The starting design is a 74-residue minibinder that lays two helices against its target, pyrrolidone-carboxylate peptidase from the Terrabacteria group.

Target sequence: MKVLVTGFEPFGADSINASWEAVRRLPKRTAGIDIVAKCVPVVFGDAARIVEELIEQERPDAVLCTGVAAGRAQVTPEYVAINHRHARIADNEGFQPCDEPVVAGAPDAYFAAAPVYAMVKACREQGIPAAVSYSAGTYCCNDLFYSVRHFAQQRYPGMLVAFIHVPQCPEQVAKTGEAKPSMEPAMAARALEVMIETLCKDGN

Starting binder sequence: HASEEERRKLEKKLVKVVLRYAEIEEELEELQEEAERDDGDDDGEDKREEYEELKKALEEMEEEIAKLIKELRQ

Predicted complex (target, then binder):
Amino acid sequence: MKVLVTGFEPFGADSINASWEAVRRLPKRTAGIDIVAKCVPVVFGDAARIVEELIEQERPDAVLCTGVAAGRAQVTPEYVAINHRHARIADNEGFQPCDEPVVAGAPDAYFAAAPVYAMVKACREQGIPAAVSYSAGTYCCNDLFYSVRHFAQQRYPGMLVAFIHVPQCPEQVAKTGEAKPSMEPAMAARALEVMIETLCKDGN
Amino acid sequence: HASEEERRKLEKKLVKVVLRYAEIEEELEELQEEAERDDGDDDGEDKREEYEELKKALEEMEEEIAKLIKELRQ
Repeated sequence: MKVLVTGFEPFGADSINASWEAVRRLPKRTAGIDIVAKCVPVVFGDAARIVEELIEQERPDAVLCTGVAAGRAQVTPEYVAINHRHARIADNEGFQPCDEPVVAGAPDAYFAAAPVYAMVKACREQGIPAAVSYSAGTYCCNDLFYSVRHFAQQRYPGMLVAFIHVPQCPEQVAKTGEAKPSMEPAMAARALEVMIETLCKDGN
Repeated sequence: HASEEERRKLEKKLVKVVLRYAEIEEELEELQEEAERDDGDDDGEDKREEYEELKKALEEMEEEIAKLIKELRQ
């Protein structure tokens, strides 16, 4: 059993991204499951291209993409990806799509190919705050989620695909002094391990 | 064929609600930042009430999204 897990590079002036901070802490193997970790760029289209290439190289049974969601206090598996790009700020290469599809002519939405409610339940049983989310936004996170889900539907329809948002790291909110929620990267990494185990047990 | 057209209509409605949800989430973040910069007495109470109204709207949208998903999966 092999799972591809991704986190995003830092965005803007940030020096870290909570999603990569969690993913890079994952073991190479857990509960008999091999984990391949990859850091992807905050660039529309490019993150998906990199993940799709890695899927062809690694042939994983599941893909678990992650991103940071400022303002969320819980680890949140996303239920739905939408075929829509609308960026209020440019990505790391200056691209700022406005009201465009992710994949022209493709379905309006995909549901996660993963048991998101079971993943949340398993995290909560381990004392980790988690909830299902119903909007991944319209920026690079949703773009990656939709693109990979669509790619898998076309090429590997049995492949499990999920997107998980994690809270900001405490050090990020400490820099601003704002009263925003945060989660230690080690706790977010434990949540990801629990979710990976849930994917593989439910598939059996 | 009619069930496929009905499915497409439901998917378009789902996308509209998800998009509106994303917009409100950003409005909540902006409102929270404004409240933190402004400790004004009366303005602070008004901003807190607006914040709670937007949070309630998000909860209602989550219910609508869940209902749409249930219909699409039938």

Nothing here is measured: the structures are computed, and each outcome is inferred from how the predicted interface responds.

On the binder's first helix, V15, V18 and L19 gather around target I82, while K12, E25, E26, E30 and E33 form salt bridges. The second helix rests on the target's aromatic Y79, F111 and Y134. Each variant is made from, and compared with, the best design so far, called the baseline.

What happens with R8→K, E26→D and L72→N together? Binder R8 grazes target D108, E26 forms a salt bridge with target R88, and L72 lies against target F111. The modelled interface deteriorates, and the binder has no reliable placement. A shorter acid may reach the arginine poorly, and asparagine may be too polar for the aromatic ring, but these effects cannot be separated.

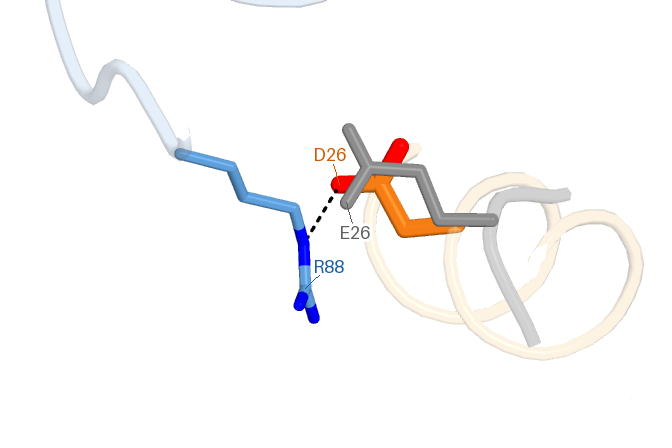
E26→D beside target R88, with the old side chain gray, the new one orange and target residues blue. Each close-up shows one of several predicted models, with close polar atoms joined by dashes; the discussion ignores those that don't recur across predictions.

How does E36→L fare? Binder E36 presses against the similarly charged target E178 and hydrogen-bonds to the backbone of target A179. The prediction is essentially unchanged, so the baseline stays. Leucine rests on target A179, and binder E29 gains contact with target A70. Relief from repulsion may offset the lost hydrogen bond.

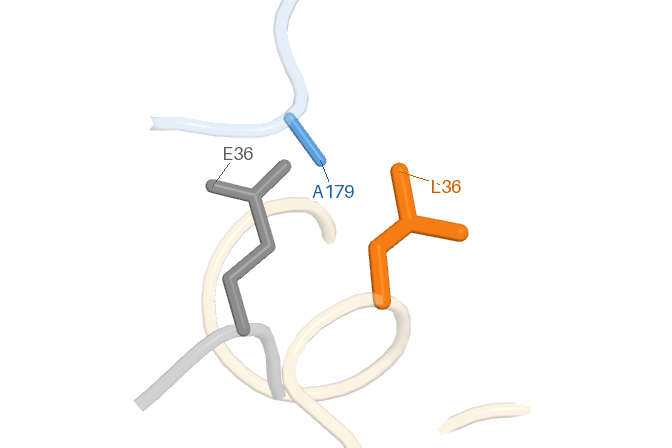
E36→L near target A179, with the old binder laid onto the new pose.

What about E36→Q, which puts an amide in place of that same acid beside target E178 and A179? It comes out level and is not kept. Glutamine only brushes those residues, which suggests, as leucine did, that this position contributes little overall.

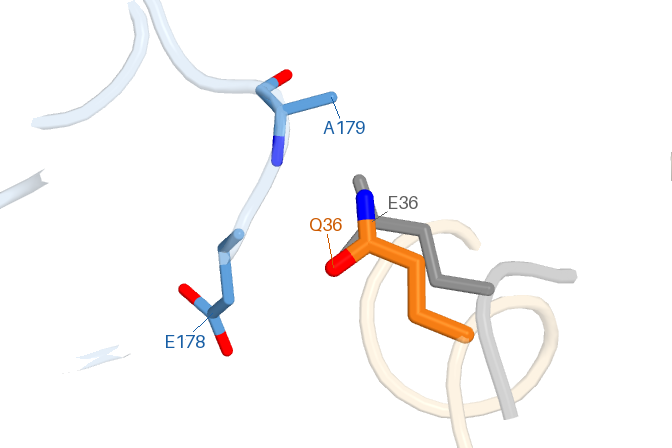
E36→Q with target E178 and A179.

What follows from E23→D, E25→H and E33→A? Binder E23 has no steady partner, E25 pairs with target R72, and E33 pairs with target K180 while lying near target E178. The variant is predicted to bind worse and finds no convincing pose. Removing two salt bridges is a plausible cause, though no replacement is isolated.

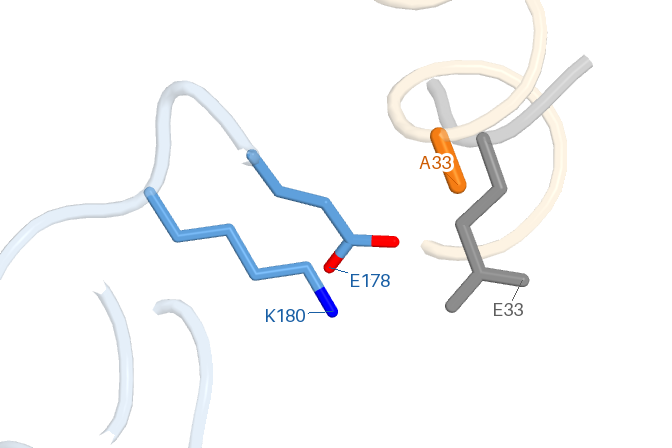
E33→A near target E178 and K180, with the variant laid onto the earlier design's pose.

What does K12→H do, where the binder's lysine forms a salt bridge with target D108? The predicted effect is negative. Histidine hardly reaches the aspartate. Being shorter and mostly uncharged at neutral pH, it probably cannot sustain the pairing.

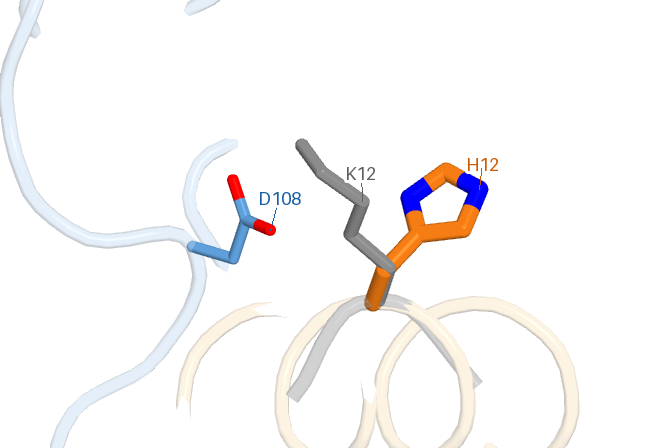
K12→H beside target D108.

How do K12→R, I65→V and R73→L act together? The original residues meet target D108, Y134 and F111, respectively. This variant comes out behind in the prediction, with a placement too uncertain to read. Arginine preserves the charge at position 12, so poorer packing on the two aromatic rings is one possible explanation.

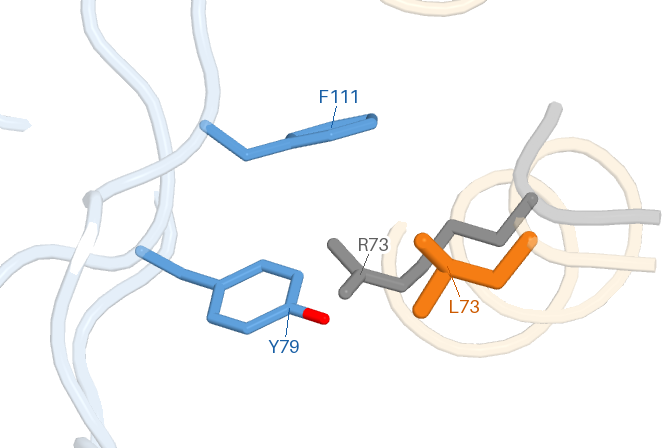
R73→L with target Y79 and F111.

What is the effect of A22→K, E23→D, I65→A and L72→Y? Binder A22 skims target S135 and G137, E23 lacks a stable contact, and I65 and L72 lean on target Y134 and F111. The set is expected to reduce affinity, and no dependable pose emerges. A new charge near the interface or altered packing on the second helix could each contribute.

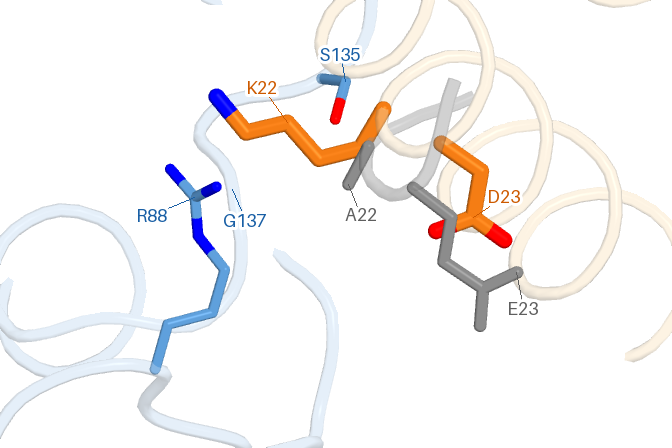
A22→K and E23→D with target R88, S135 and G137.

And A22→M alone, at that light contact with target S135 and G137? The prediction holds steady, and alanine stays. Methionine settles against target S135, G137 and T138, and binder E25 gains a hydrogen bond to target S135. However, binder V18 stops packing on that serine, and binder E25 and E30 lose their salt bridges, so gains and losses seem to cancel.

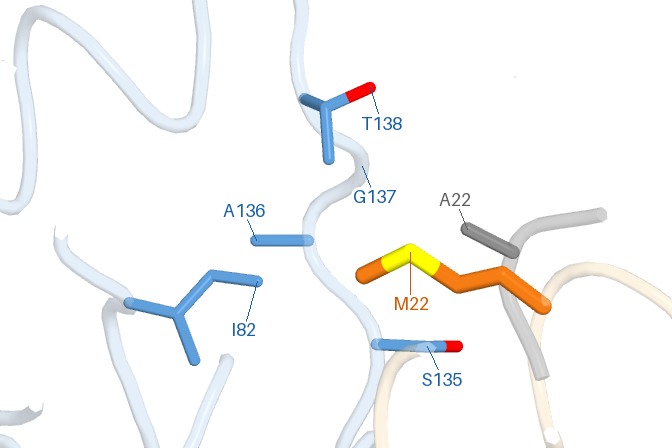
A22→M among target I82, S135, A136, G137 and T138.

What comes of E26→S, where the binder's glutamate lies along target R88 and pairs with its charge? The modelled interface deteriorates, leaving no trustworthy pose. This single replacement shows that the prediction depends on position 26, probably because glutamate offers a reach and charge that serine lacks.

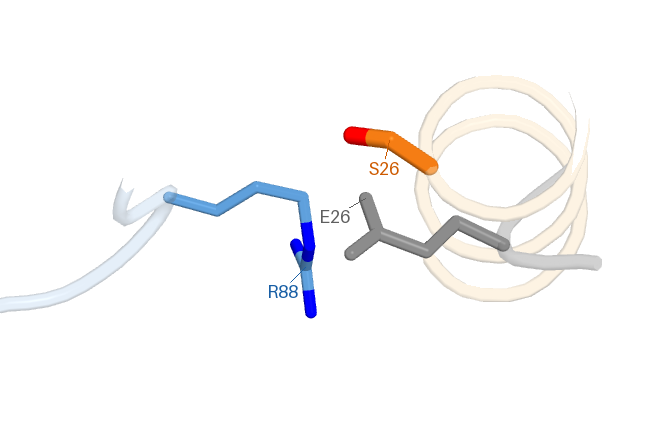
E26→S beside target R88.

How does E29→L compare, given that binder E29 only grazes target A70? It comes out ahead in the prediction and becomes the baseline. Leucine now sits against the alanine. A nonpolar side chain likely suits that small methyl group better than an acid, which is costly to shield from water.

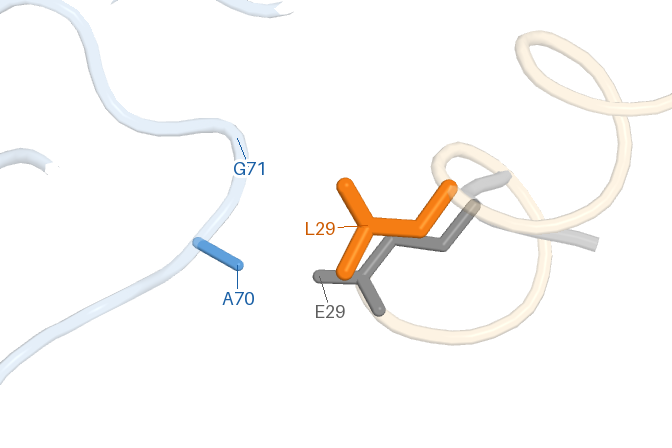
E29→L with target A70 and G71.

What do L19→I, E33→D and I69→V bring? Binder L19 touches target I82 and H84, E33 rests on and pairs with target K180 near target E178, and I69 meets target Y79 and F111. The variant is predicted to bind better, and all three replacements carry forward. The new residues keep much the same partners, while binder A66 gains contact with target Y134 and binder R73 hydrogen-bonds to target Y79. The second helix may seat more snugly, but no one replacement can take the credit.

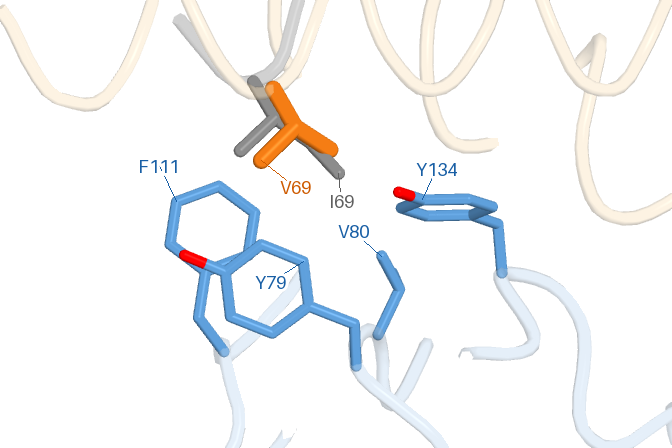
I69→V with target Y79, V80, F111 and Y134.

Where do E11→R, V18→N, Y21→V and E26→Q lead? Binder E11 lies near the like charge of target D108, V18 touches target I82 and S135, Y21 also meets that serine, and E26 pairs with target R88. The predicted effect is negative. Binder R11 reaches target D108, N18 adds hydrogen bonds to target Y134 and S135, and V21 retains the serine contact. Yet Q26 touches target R88 without a salt bridge, and binder L14 and I19 lose their packing on target F111 and I82. The added polar bonds apparently do not repay those losses.

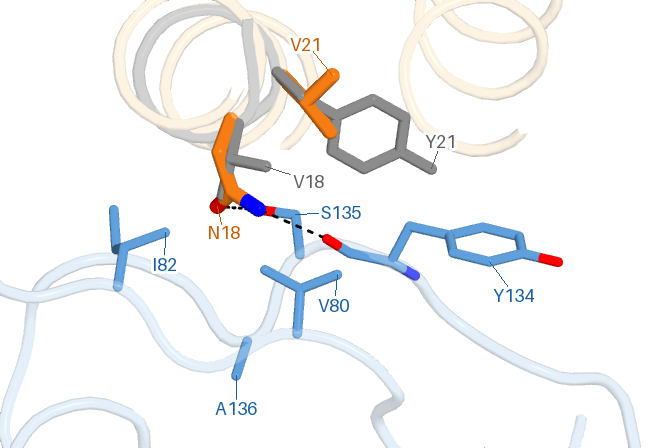
V18→N and Y21→V with target V80, I82, Y134, S135 and A136.

What results from V15→I, E23→K, E62→W and K70→A? Binder V15 sits on target I82 and D108, and E62 on target Y134, while E23 and K70 have no regular partners. The modelled interface improves, and all four enter the baseline. The pose shifts: I15 covers target D108, A109 and F111, K23 reaches target H84, and W62 spans target S133 and Y134. Binder A70 stays free, V18 moves from target I82 to V80, and binder K12 loses its salt bridge. Broader packing by the larger side chains may explain the shared gain.

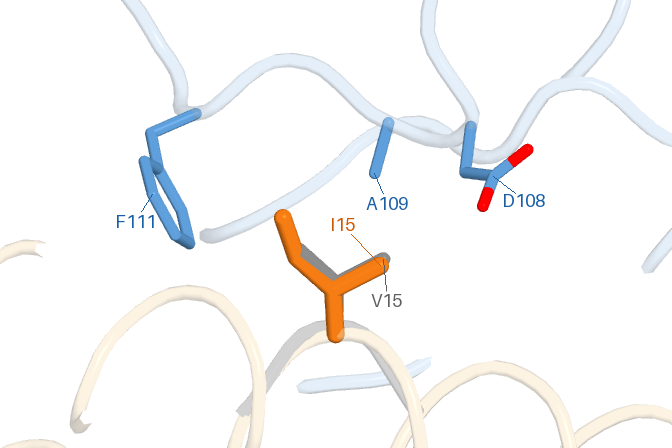
V15→I with target D108, A109 and F111, the old binder laid onto the new pose.

How does the design respond to A22→L, L29→S and D33→S? Binder A22 now brushes target I82, S135 and T138, while L29 lies on target R88 and D33 pairs with that arginine. The variant falls far behind in the prediction. Binder L22 presses on target I82, S135, G137 and T138, and S29 touches and hydrogen-bonds to target R88, but S33 has no lasting contact. Despite some gains elsewhere, binder E26 and A66 lose packing on target T138 and Y134. The missing salt bridge at position 33 may matter, as may the loss of leucine at 29.

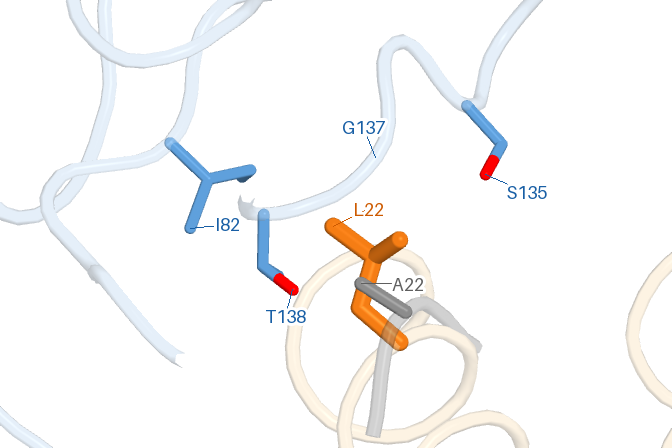
A22→L among target I82, S135, G137 and T138.

What does R48→Q change, at a second-helix position with no steady target contact? Predicted binding stays about the same, and so does the baseline. Glutamine also finds no partner, which likely explains the result.

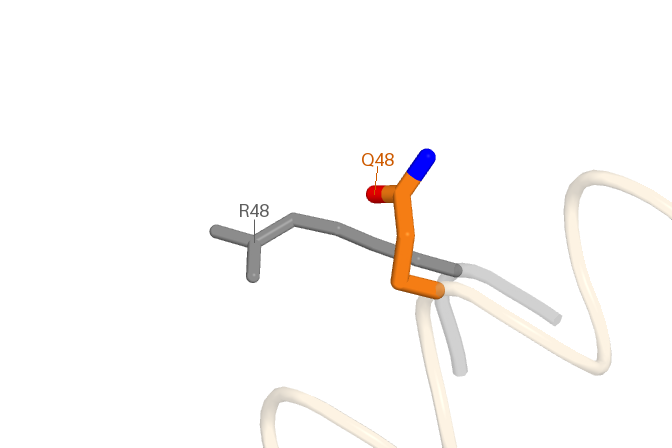
R48→Q, with no target residue close enough to be drawn.

What happens with I19→V, A22→K, D33→S and V69→I? Binder I19 meets target I82 and D108, A22 skims target I82, S135 and T138, D33 pairs with target R88, and V69 sits among target Y79, Y117 and Y134. The combination is expected to reduce affinity sharply. With no reliable pose, contacts cannot explain why, although A22→K and D33→S have each appeared in an earlier losing variant.

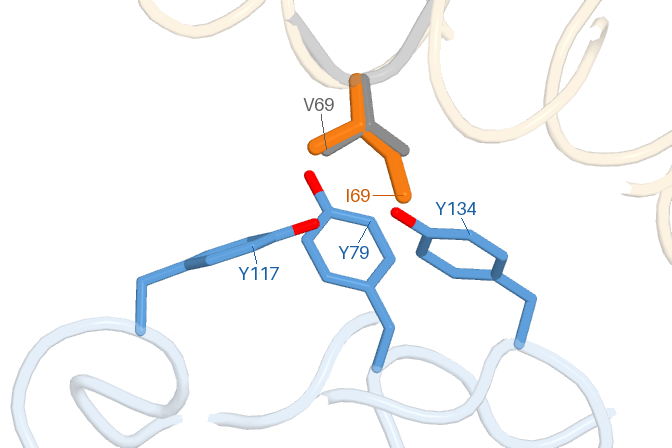
V69→I with target Y79, Y117 and Y134, the variant laid onto the earlier design's pose.

How do Y21→F, A22→D, V69→I and R73→Q fare? Binder Y21 lies on target S135, A22 grazes that serine and target I82 and T138, V69 meets the three target tyrosines, and R73 rests on target Y117. The predicted effect is strongly negative. Binder F21 and Q73 keep their partners, and D22 packs against target I82 and T138 and hydrogen-bonds to target S135, a bond binder E25 loses. Binder I69 misses target Y117, while W62 and A66 come away from target S133 and Y134, respectively. An acid beside a nonpolar residue, or extra bulk under the second helix, could be responsible.

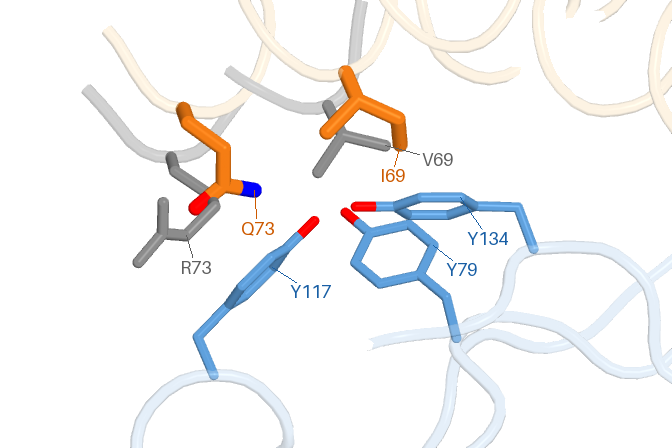
V69→I and R73→Q with target Y79, Y117 and Y134.

What about L31→V, on the first helix, where the binder's leucine makes no consistent target contact? The prediction scarcely moves, and the replacement is not kept. Valine makes no steady contact either, so the position probably lies outside the binding surface.

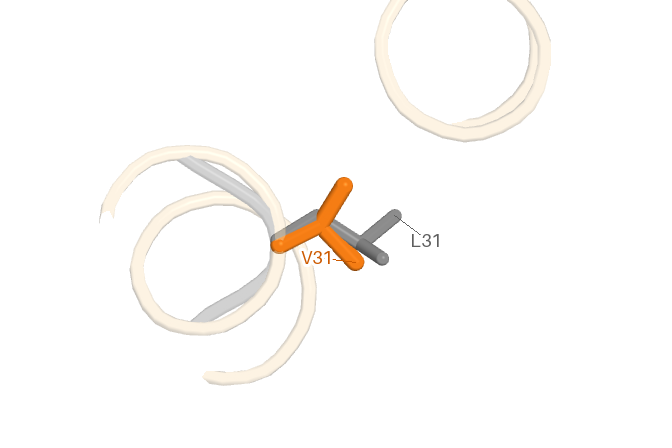
L31→V, with no target residue near enough to appear.

The best design overall carries V15→I, L19→I, E23→K, E29→L, E33→D, E62→W, I69→V and K70→A, and is predicted to bind far better than the start.

Its sequence: HASEEERRKLEKKLIKVVIRYAKIEEELLELQDEAERDDGDDDGEDKREEYEELKKALEEMWEEIAKLVAELRQ

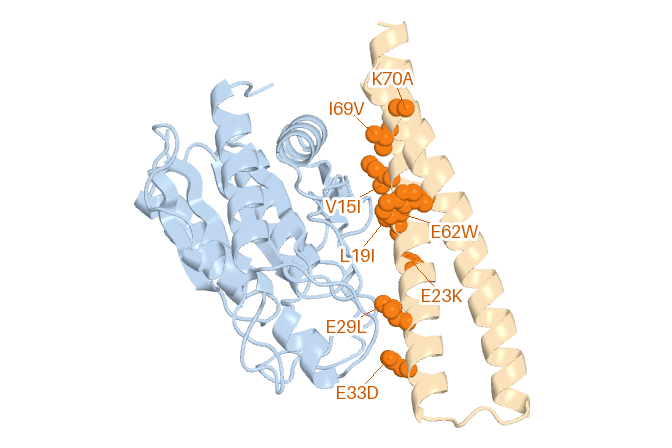
The whole final complex, with the target pale blue, the binder pale orange and side chains that differ from the start as orange spheres.

For this target, the predictions favor a nonpolar stripe on the first helix: binder L14, I15, V18 and I19 over target V80, I82, A109 and F111. Further along, they favor acids near the target's polar and basic groups. Binder E25 hydrogen-bonds to target S135, E26 to target H84 and T138, and E30 to target H86, while D33 pairs with target R88 and L29 lies against it. Single replacements support glutamate at 26 and leucine at 29, although both predate the shift in pose.

On the second helix, the predictions favor a large aromatic residue at 62 and aliphatic I65, A66 and V69 against target Y134, with V69 also reaching target Y79 and Y117. That evidence comes from combined replacements.

The predictions disfavor giving up the acids at binder positions 26 and 33, and, in the starting pose, breaking the salt bridge from binder K12 to target D108. A charge at binder position 22, a smaller residue at 65 and a polar one at 18 appear only in losing combinations, so they call for caution without being proven causes. The replacements tried at binder positions 31, 36 and 48 offer no predicted gain.